# Fitting a Helical Minibinder to an Archaeal DUF2087 Protein

How does a small protein grip a surface that mixes charge with grease? This site on an archaeal DUF2087 domain-containing protein offers an acidic loop, a helix with exposed leucines and a methionine, and another helix where a phenylalanine sits among charged residues. A binder has to cover hydrophobic surface without leaving the neighbouring polar groups stranded.

The target sequence: MDDLEEQISLYEAIIDVNYEYWITEHELDVDKEDFRLKVDLTYRMRFQKFPVGDEHIESRMDEICDEIGEEFLNQETVRKESAETTKLRERFLKSVEIFLRQKSMAYEQEYPQNRRLKRKDIRIIQRIDFMTDVIDDKNAYVDIFDELVEEGYFRLIEKGGHEKHDIFHVVEV

The starting design, a 67-residue minibinder: SLDELEEEFLSVFREGIRSDYRRAMERAGDDEEARERAEEEYRARRAARRERAIAIAEQYVEAKRAQ

Computed backbone of the complex, before any changes:
Amino acid sequence: MDDLEEQISLYEAIIDVNYEYWITEHELDVDKEDFRLKVDLTYRMRFQKFPVGDEHIESRMDEICDEIGEEFLNQETVRKESAETTKLRERFLKSVEIFLRQKSMAYEQEYPQNRRLKRKDIRIIQRIDFMTDVIDDKNAYVDIFDELVEEGYFRLIEKGGHEKHDIFHVVEV
Amino acid sequence: SLDELEEEFLSVFREGIRSDYRRAMERAGDDEEARERAEEEYRARRAARRERAIAIAEQYVEAKRAQ
């Protein structure tokens, strides 16, 4: 085997091994520029020479580095979306409490003689209550509503003729 | 020893520099000055990491050639 061909083959093997390690460690803190550095220095330590590649090997390195870069962007997107969902959940819960407070105040104005009505009896919502008033984030709020039902914060009291008219009790937190 | 130098080399790539950067950017939010400071620190820590990695690899090569 040509000495140059052997050097290129060994460089490719080191690239492949390091890429396999990167894949199996999902949160490895090595970006695309550090990956190439790590590979090249590994070769240097192993063989006391700088690596020699050809056009095929450089193209493969570029493809791997592009994939690493894309995975980091995907991880940032997922993390950013999770933080935004948490903030949206908090805003939605606040909107629910404002809605219930306004409902309680309106009831007291309409039926001022009903002193026995407990705050708990007014804590009733339907999906439709939030489909029109908070619809700018509509798909996210629908998902958040269903999560809160599953977690027990909204408890089904009565089924409606349509899912949007199901009646839920809001558990106090 | 060569084993110790190799361990030190690998540890350089486990320092969590990108994780620290992500947390700093999350804390900064819309604060442009805080974001710029986080970017600058990230670049500086990466440059230091690259220098250390190169230095360790060259120490390893030197130690191996002395054998």

All structures and binding outcomes here are computed, and none has been checked by experiment. Each mutant is compared with the parent, meaning the best design so far.

## Around the acidic loop

What happens with R18F, near the start of the binder's second helix? Predicted binding stays about the same. Arg18 packs against the target's Phe72 and hydrogen-bonds through its backbone to the target's Asp29. Phenylalanine keeps both contacts and also leans on Asp29, so the charge seems dispensable. Arg18 stays.

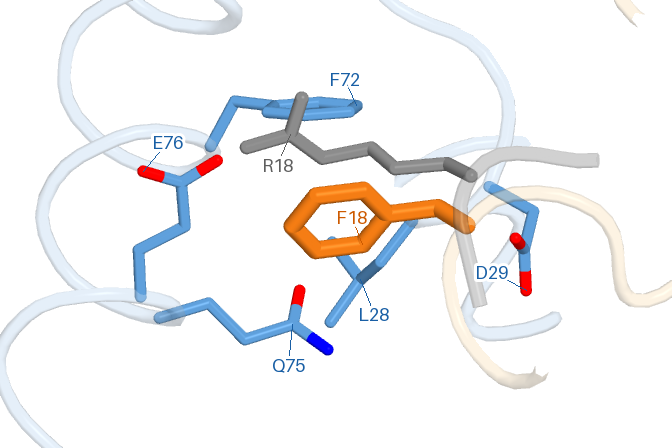
R18F beside the target's Leu28, Asp29 and Phe72, with the old side chain gray, the new one orange and target residues blue. The close-ups each come from a single predicted structure, whose polar contacts are dashed; some don't hold up in repeat predictions, and the text doesn't count them.

Does I17V, one residue earlier, make a difference? The mutant is predicted to bind about as tightly as the parent. Isoleucine and valine both reach the target's Asp29 through a backbone hydrogen bond, which should not depend on one extra carbon in the side chain. The parent stands.

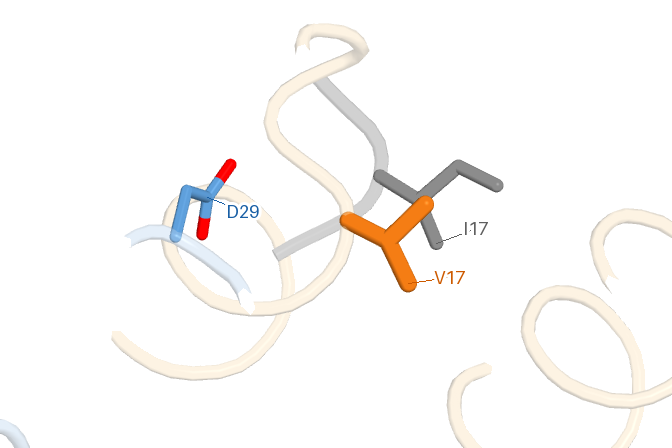
I17V next to the target's Asp29.

What about Y42R, in the binder's third helix? Again, predicted binding hardly moves. Tyr42 hydrogen-bonds to the target's Asp31, whereas arginine only grazes it, and some other contacts with the loop slip away. Placing a positive charge near an acid does not guarantee a salt bridge. Tyr42 remains.

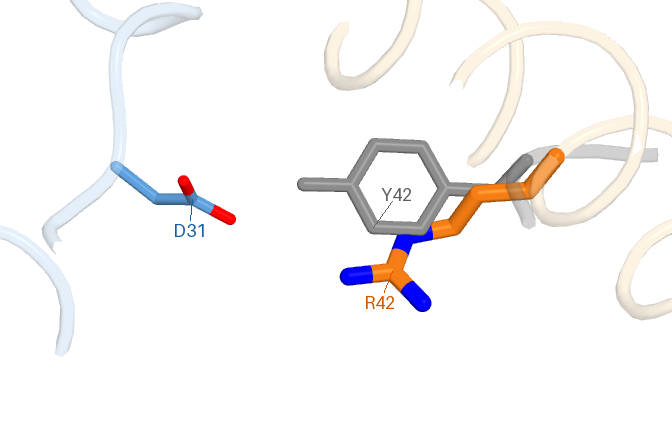
Y42R near the target's Asp31.

## The helix from Glu33 to Met45 and its flanking loop

How does R50H fare, further along the binder's third helix? This mutant is predicted to bind more tightly. Arg50 simply rests on the target's Leu37, while histidine keeps that packing and adds a hydrogen bond to the target's Asp34. A compact polar ring plausibly suits a spot where a leucine adjoins an acid.

Nearby contacts shift too: the binder's Phe13 moves from the target's Val30 to Asp34, and the binder's Ser19 replaces Gly16 in bonding to the target's Asp29. R50H becomes the parent.

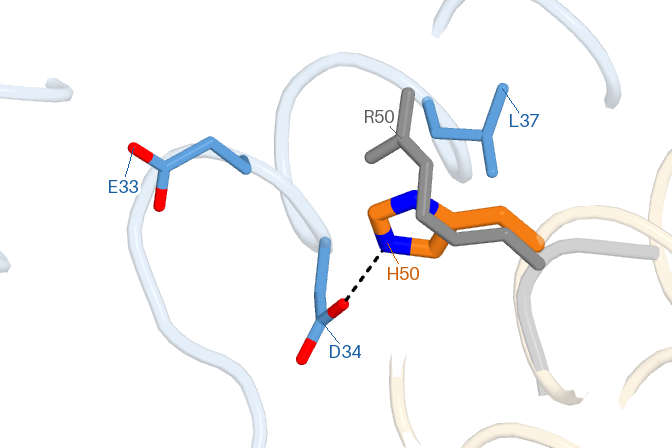
R50H with the target's Glu33, Asp34 and Leu37.

What does E6L do in the binder's first helix? It leaves predicted binding essentially unchanged. Glu6 lies against the target's Met45. Leucine might seem the more natural partner for methionine, but it makes only glancing contact in the model, and the change is set aside.

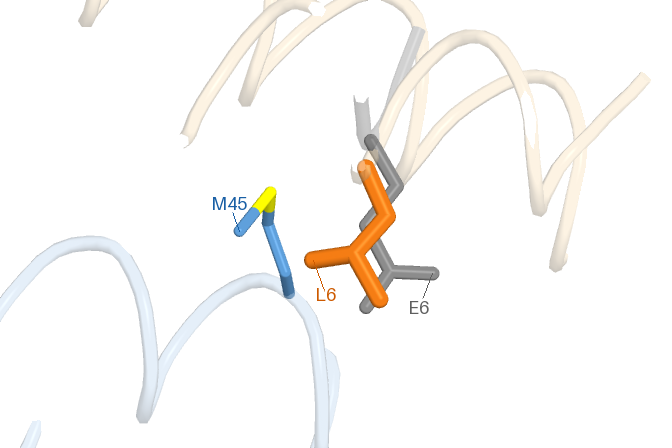
E6L beside the target's Met45.

And Y42H, a smaller ring near the acidic loop? The prediction is level with the parent's. Tyr42 by now only brushes the target's Asp31, and histidine makes no lasting contact at all. Taken with Y42R, this suggests that the position contributes little, and tyrosine is kept.

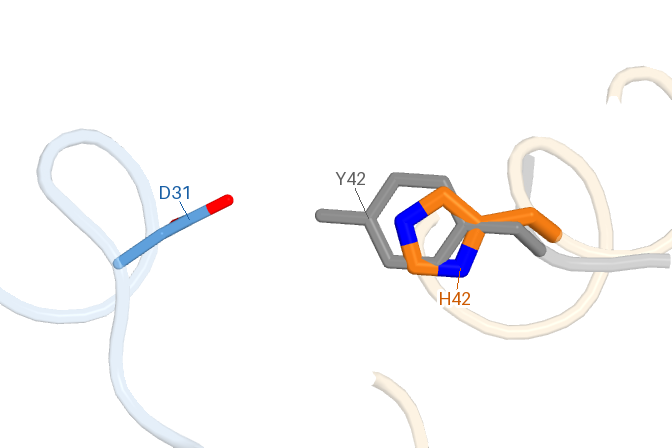
Y42H near the target's Asp31.

Does S19N, early in the binder's second helix, alter the grip? No real difference in binding is predicted. Ser19 bonds to the target's Asp29 through both backbone and side chain, and asparagine all but loses touch with it. The binder's Gly16 regains its backbone bond to Asp29, which may compensate. Ser19 stays.

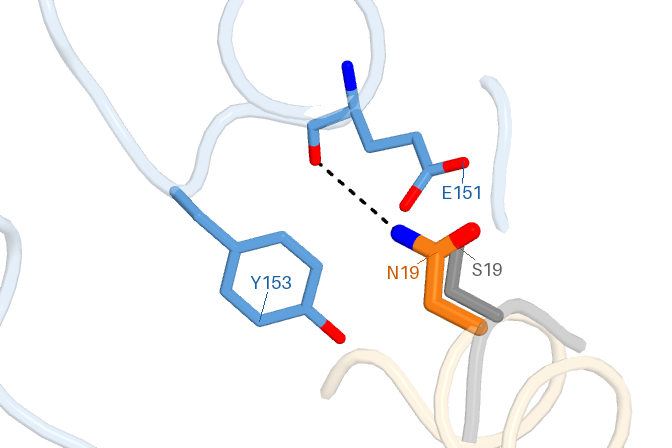
S19N, with the old binder laid onto the new pose and the target's Glu151 and Tyr153 drawn.

## The helix from Glu71 to Arg79

What comes of R22K, in the binder's second helix? Predicted binding holds steady. Arg22 packs against the target's Glu76 and Arg79, forming a salt bridge with the first but bringing like charges together at the second. Lysine gives up the bridge and packing while staying close to Arg79, which suggests that the lost contacts are worth little. The change is not kept.

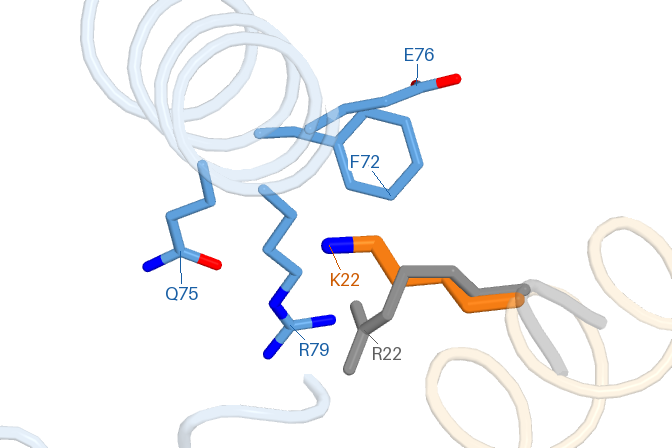
R22K facing the target's Phe72, Gln75, Glu76 and Arg79.

What if the same position takes a ring, R22F? Tighter binding is predicted. Phenylalanine also forgoes the salt bridge, but it removes the positive charge beside the target's Arg79 and packs across the target's Phe72, Gln75, Glu76 and Arg79. The binder's Tyr21 joins in against Phe72, and its Arg18 gains a hydrogen bond to the backbone of the target's Leu28.

Polar side chains have carbon-rich stems, and these probably form a shelf for the ring. Broader packing and relief from repulsion may both help. R22F joins R50H in the parent.

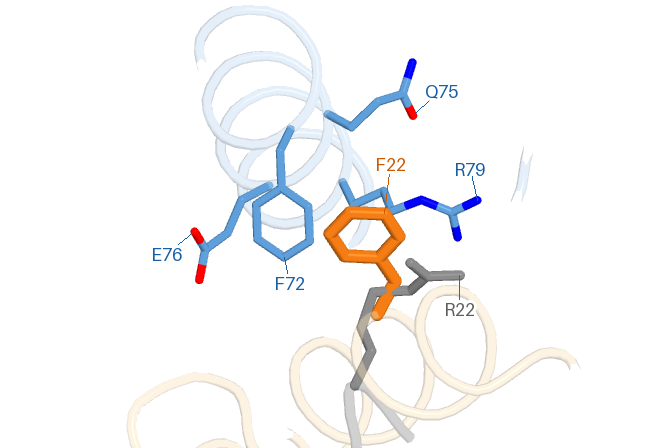
R22F facing the target's Phe72, Gln75, Glu76 and Arg79.

## The central face and its surroundings

Where does R46N, in the binder's third helix, leave the design? It is predicted to bind more weakly. Arg46 forms salt bridges with the target's Asp31 and Glu33, and the short, neutral asparagine offers only a hydrogen bond to the target's Asp34. This acidic cluster seems to call for reach and positive charge, so Arg46 is retained.

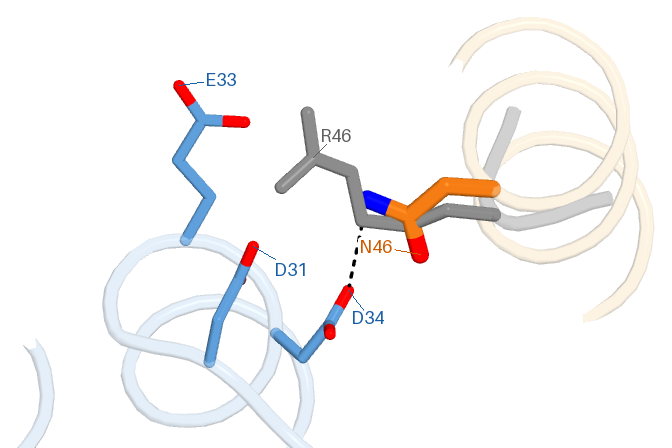
R46N among the target's Asp31, Glu33 and Asp34.

What is the effect of F9Y, adding a hydroxyl in the binder's first helix? Mutant and parent are predicted to bind about equally well. Phe9 packs on the target's Lys38, Leu41 and Met45. Tyrosine keeps the packing on Leu41 and Met45, and hydrogen-bonds to the target's Thr42 and the backbone of Lys38. Those bonds may merely repay the cost of taking a hydroxyl out of water. Phe9 stays.

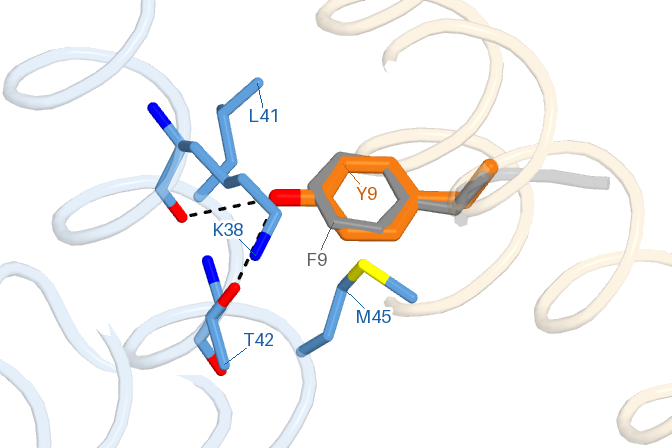
F9Y against the target's Lys38, Leu41, Thr42 and Met45.

Does E41T, in the binder's third helix, register? It makes no appreciable difference to predicted binding. Neither the binder's Glu41 nor its replacement holds any steady contact with the target, so the interface has little to respond to. The parent carries on.

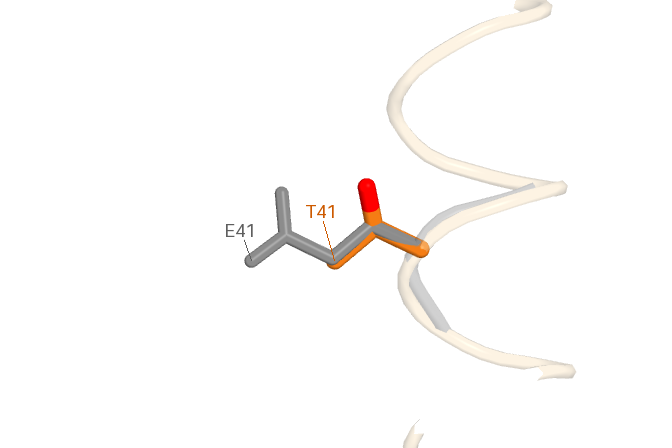
E41T, with no target residue close enough to be drawn.

What follows from F13Q, a turn beyond the binder's Phe9? This mutant is predicted to bind far more weakly. Phe13 spans the target's Val30, Asp34 and Lys38, but glutamine touches only Lys38. The binder's Arg18, Tyr21 and Glu26 lose contacts too. The ring probably fills the junction between the target's loop and helix and steadies the wider interface, which a flexible amide cannot do. Phe13 is kept.

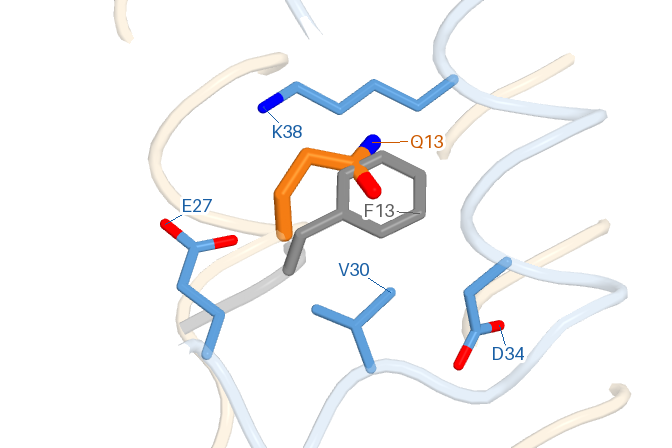
F13Q with the target's Glu27, Val30, Asp34 and Lys38.

How does R18L compare, back at the acidic loop? Its predicted binding matches the parent's. Arg18 now forms a salt bridge with the target's Glu71 and hydrogen-bonds to the backbone of the target's Leu28 and Val30. Leucine loses these, but keeps the backbone bond to Asp29 and packs on the target's Asp29, Val30 and Phe72. As with R18F, packing and the backbone bond appear to suffice. Arg18 remains.

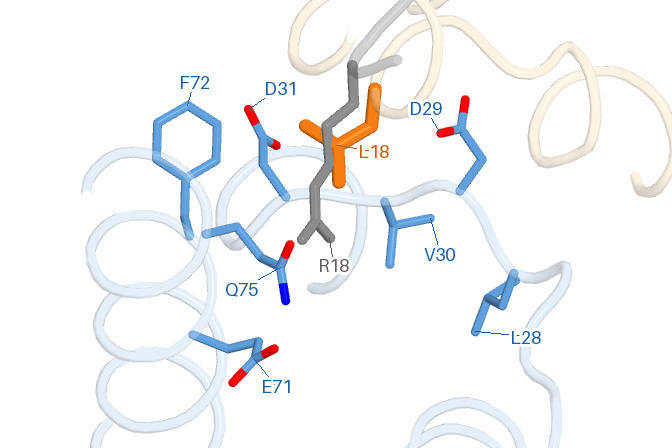
R18L surrounded by the target's Leu28, Asp29, Val30, Glu71 and Phe72.

## Around Met45

What does extra bulk do in A57I, late in the binder's third helix? Neither tighter nor weaker binding is predicted. Alanine already packs on the target's Leu41 and Met45, and isoleucine meets the same partners, while the binder's Val61 loses touch with the target's Arg44. There seems to be room for more bulk but no reward, and Ala57 stays.

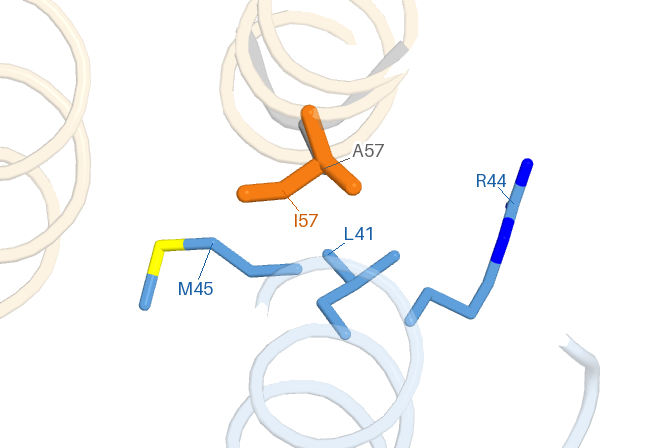
A57I beside the target's Leu41, Arg44 and Met45.

And Y60N, a turn further on? Binding is predicted to be much as before. Asparagine touches the target's Met45 just as tyrosine does, and the binder's Lys64 gains a hydrogen bond to that methionine's backbone. A ring appears unnecessary here, though the change is not adopted.

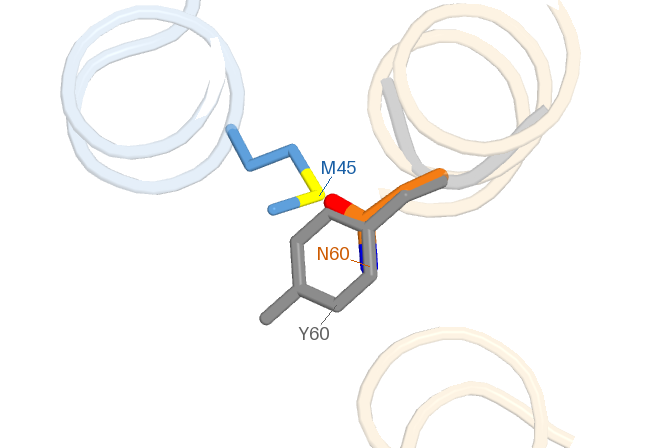
Y60N next to the target's Met45.

## What this target asks of a binder

The best design overall is R22F/R50H, which is predicted to bind much more tightly than the starting design and has a confidently modelled interface.

Its sequence: SLDELEEEFLSVFREGIRSDYFRAMERAGDDEEARERAEEEYRARRAARHERAIAIAEQYVEAKRAQ

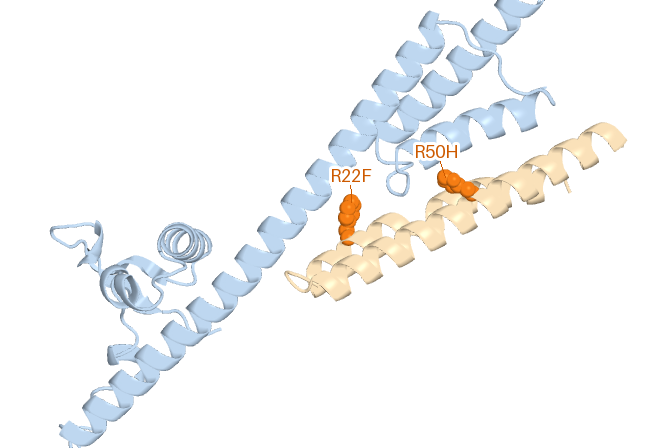
The final complex, with the target pale blue, the binder pale orange and the side chains that differ from the start as orange spheres.

The predictions favor phenylalanine at binder position 13, over the target's Val30, Asp34 and Lys38, and at 22, along the target's helix from Phe72 to Arg79. They favor a long, positive side chain at 46 for the target's Asp31 and Glu33, and histidine at 50, where it can both pack on Leu37 and bond to Asp34. Either phenylalanine or tyrosine at binder position 9 covers the target's Leu41 and Met45. Backbone bonds from binder positions 17 and 18 to the target's Asp29 persist with every side chain tried there, and positions 6, 19, 41, 42, 57 and 60 tolerate the changes tried.

What should be avoided? The predictions argue against trading the ring at binder position 13 for a flexible polar group, shortening and neutralizing position 46, or keeping a positive charge at 22, next to the target's Arg79.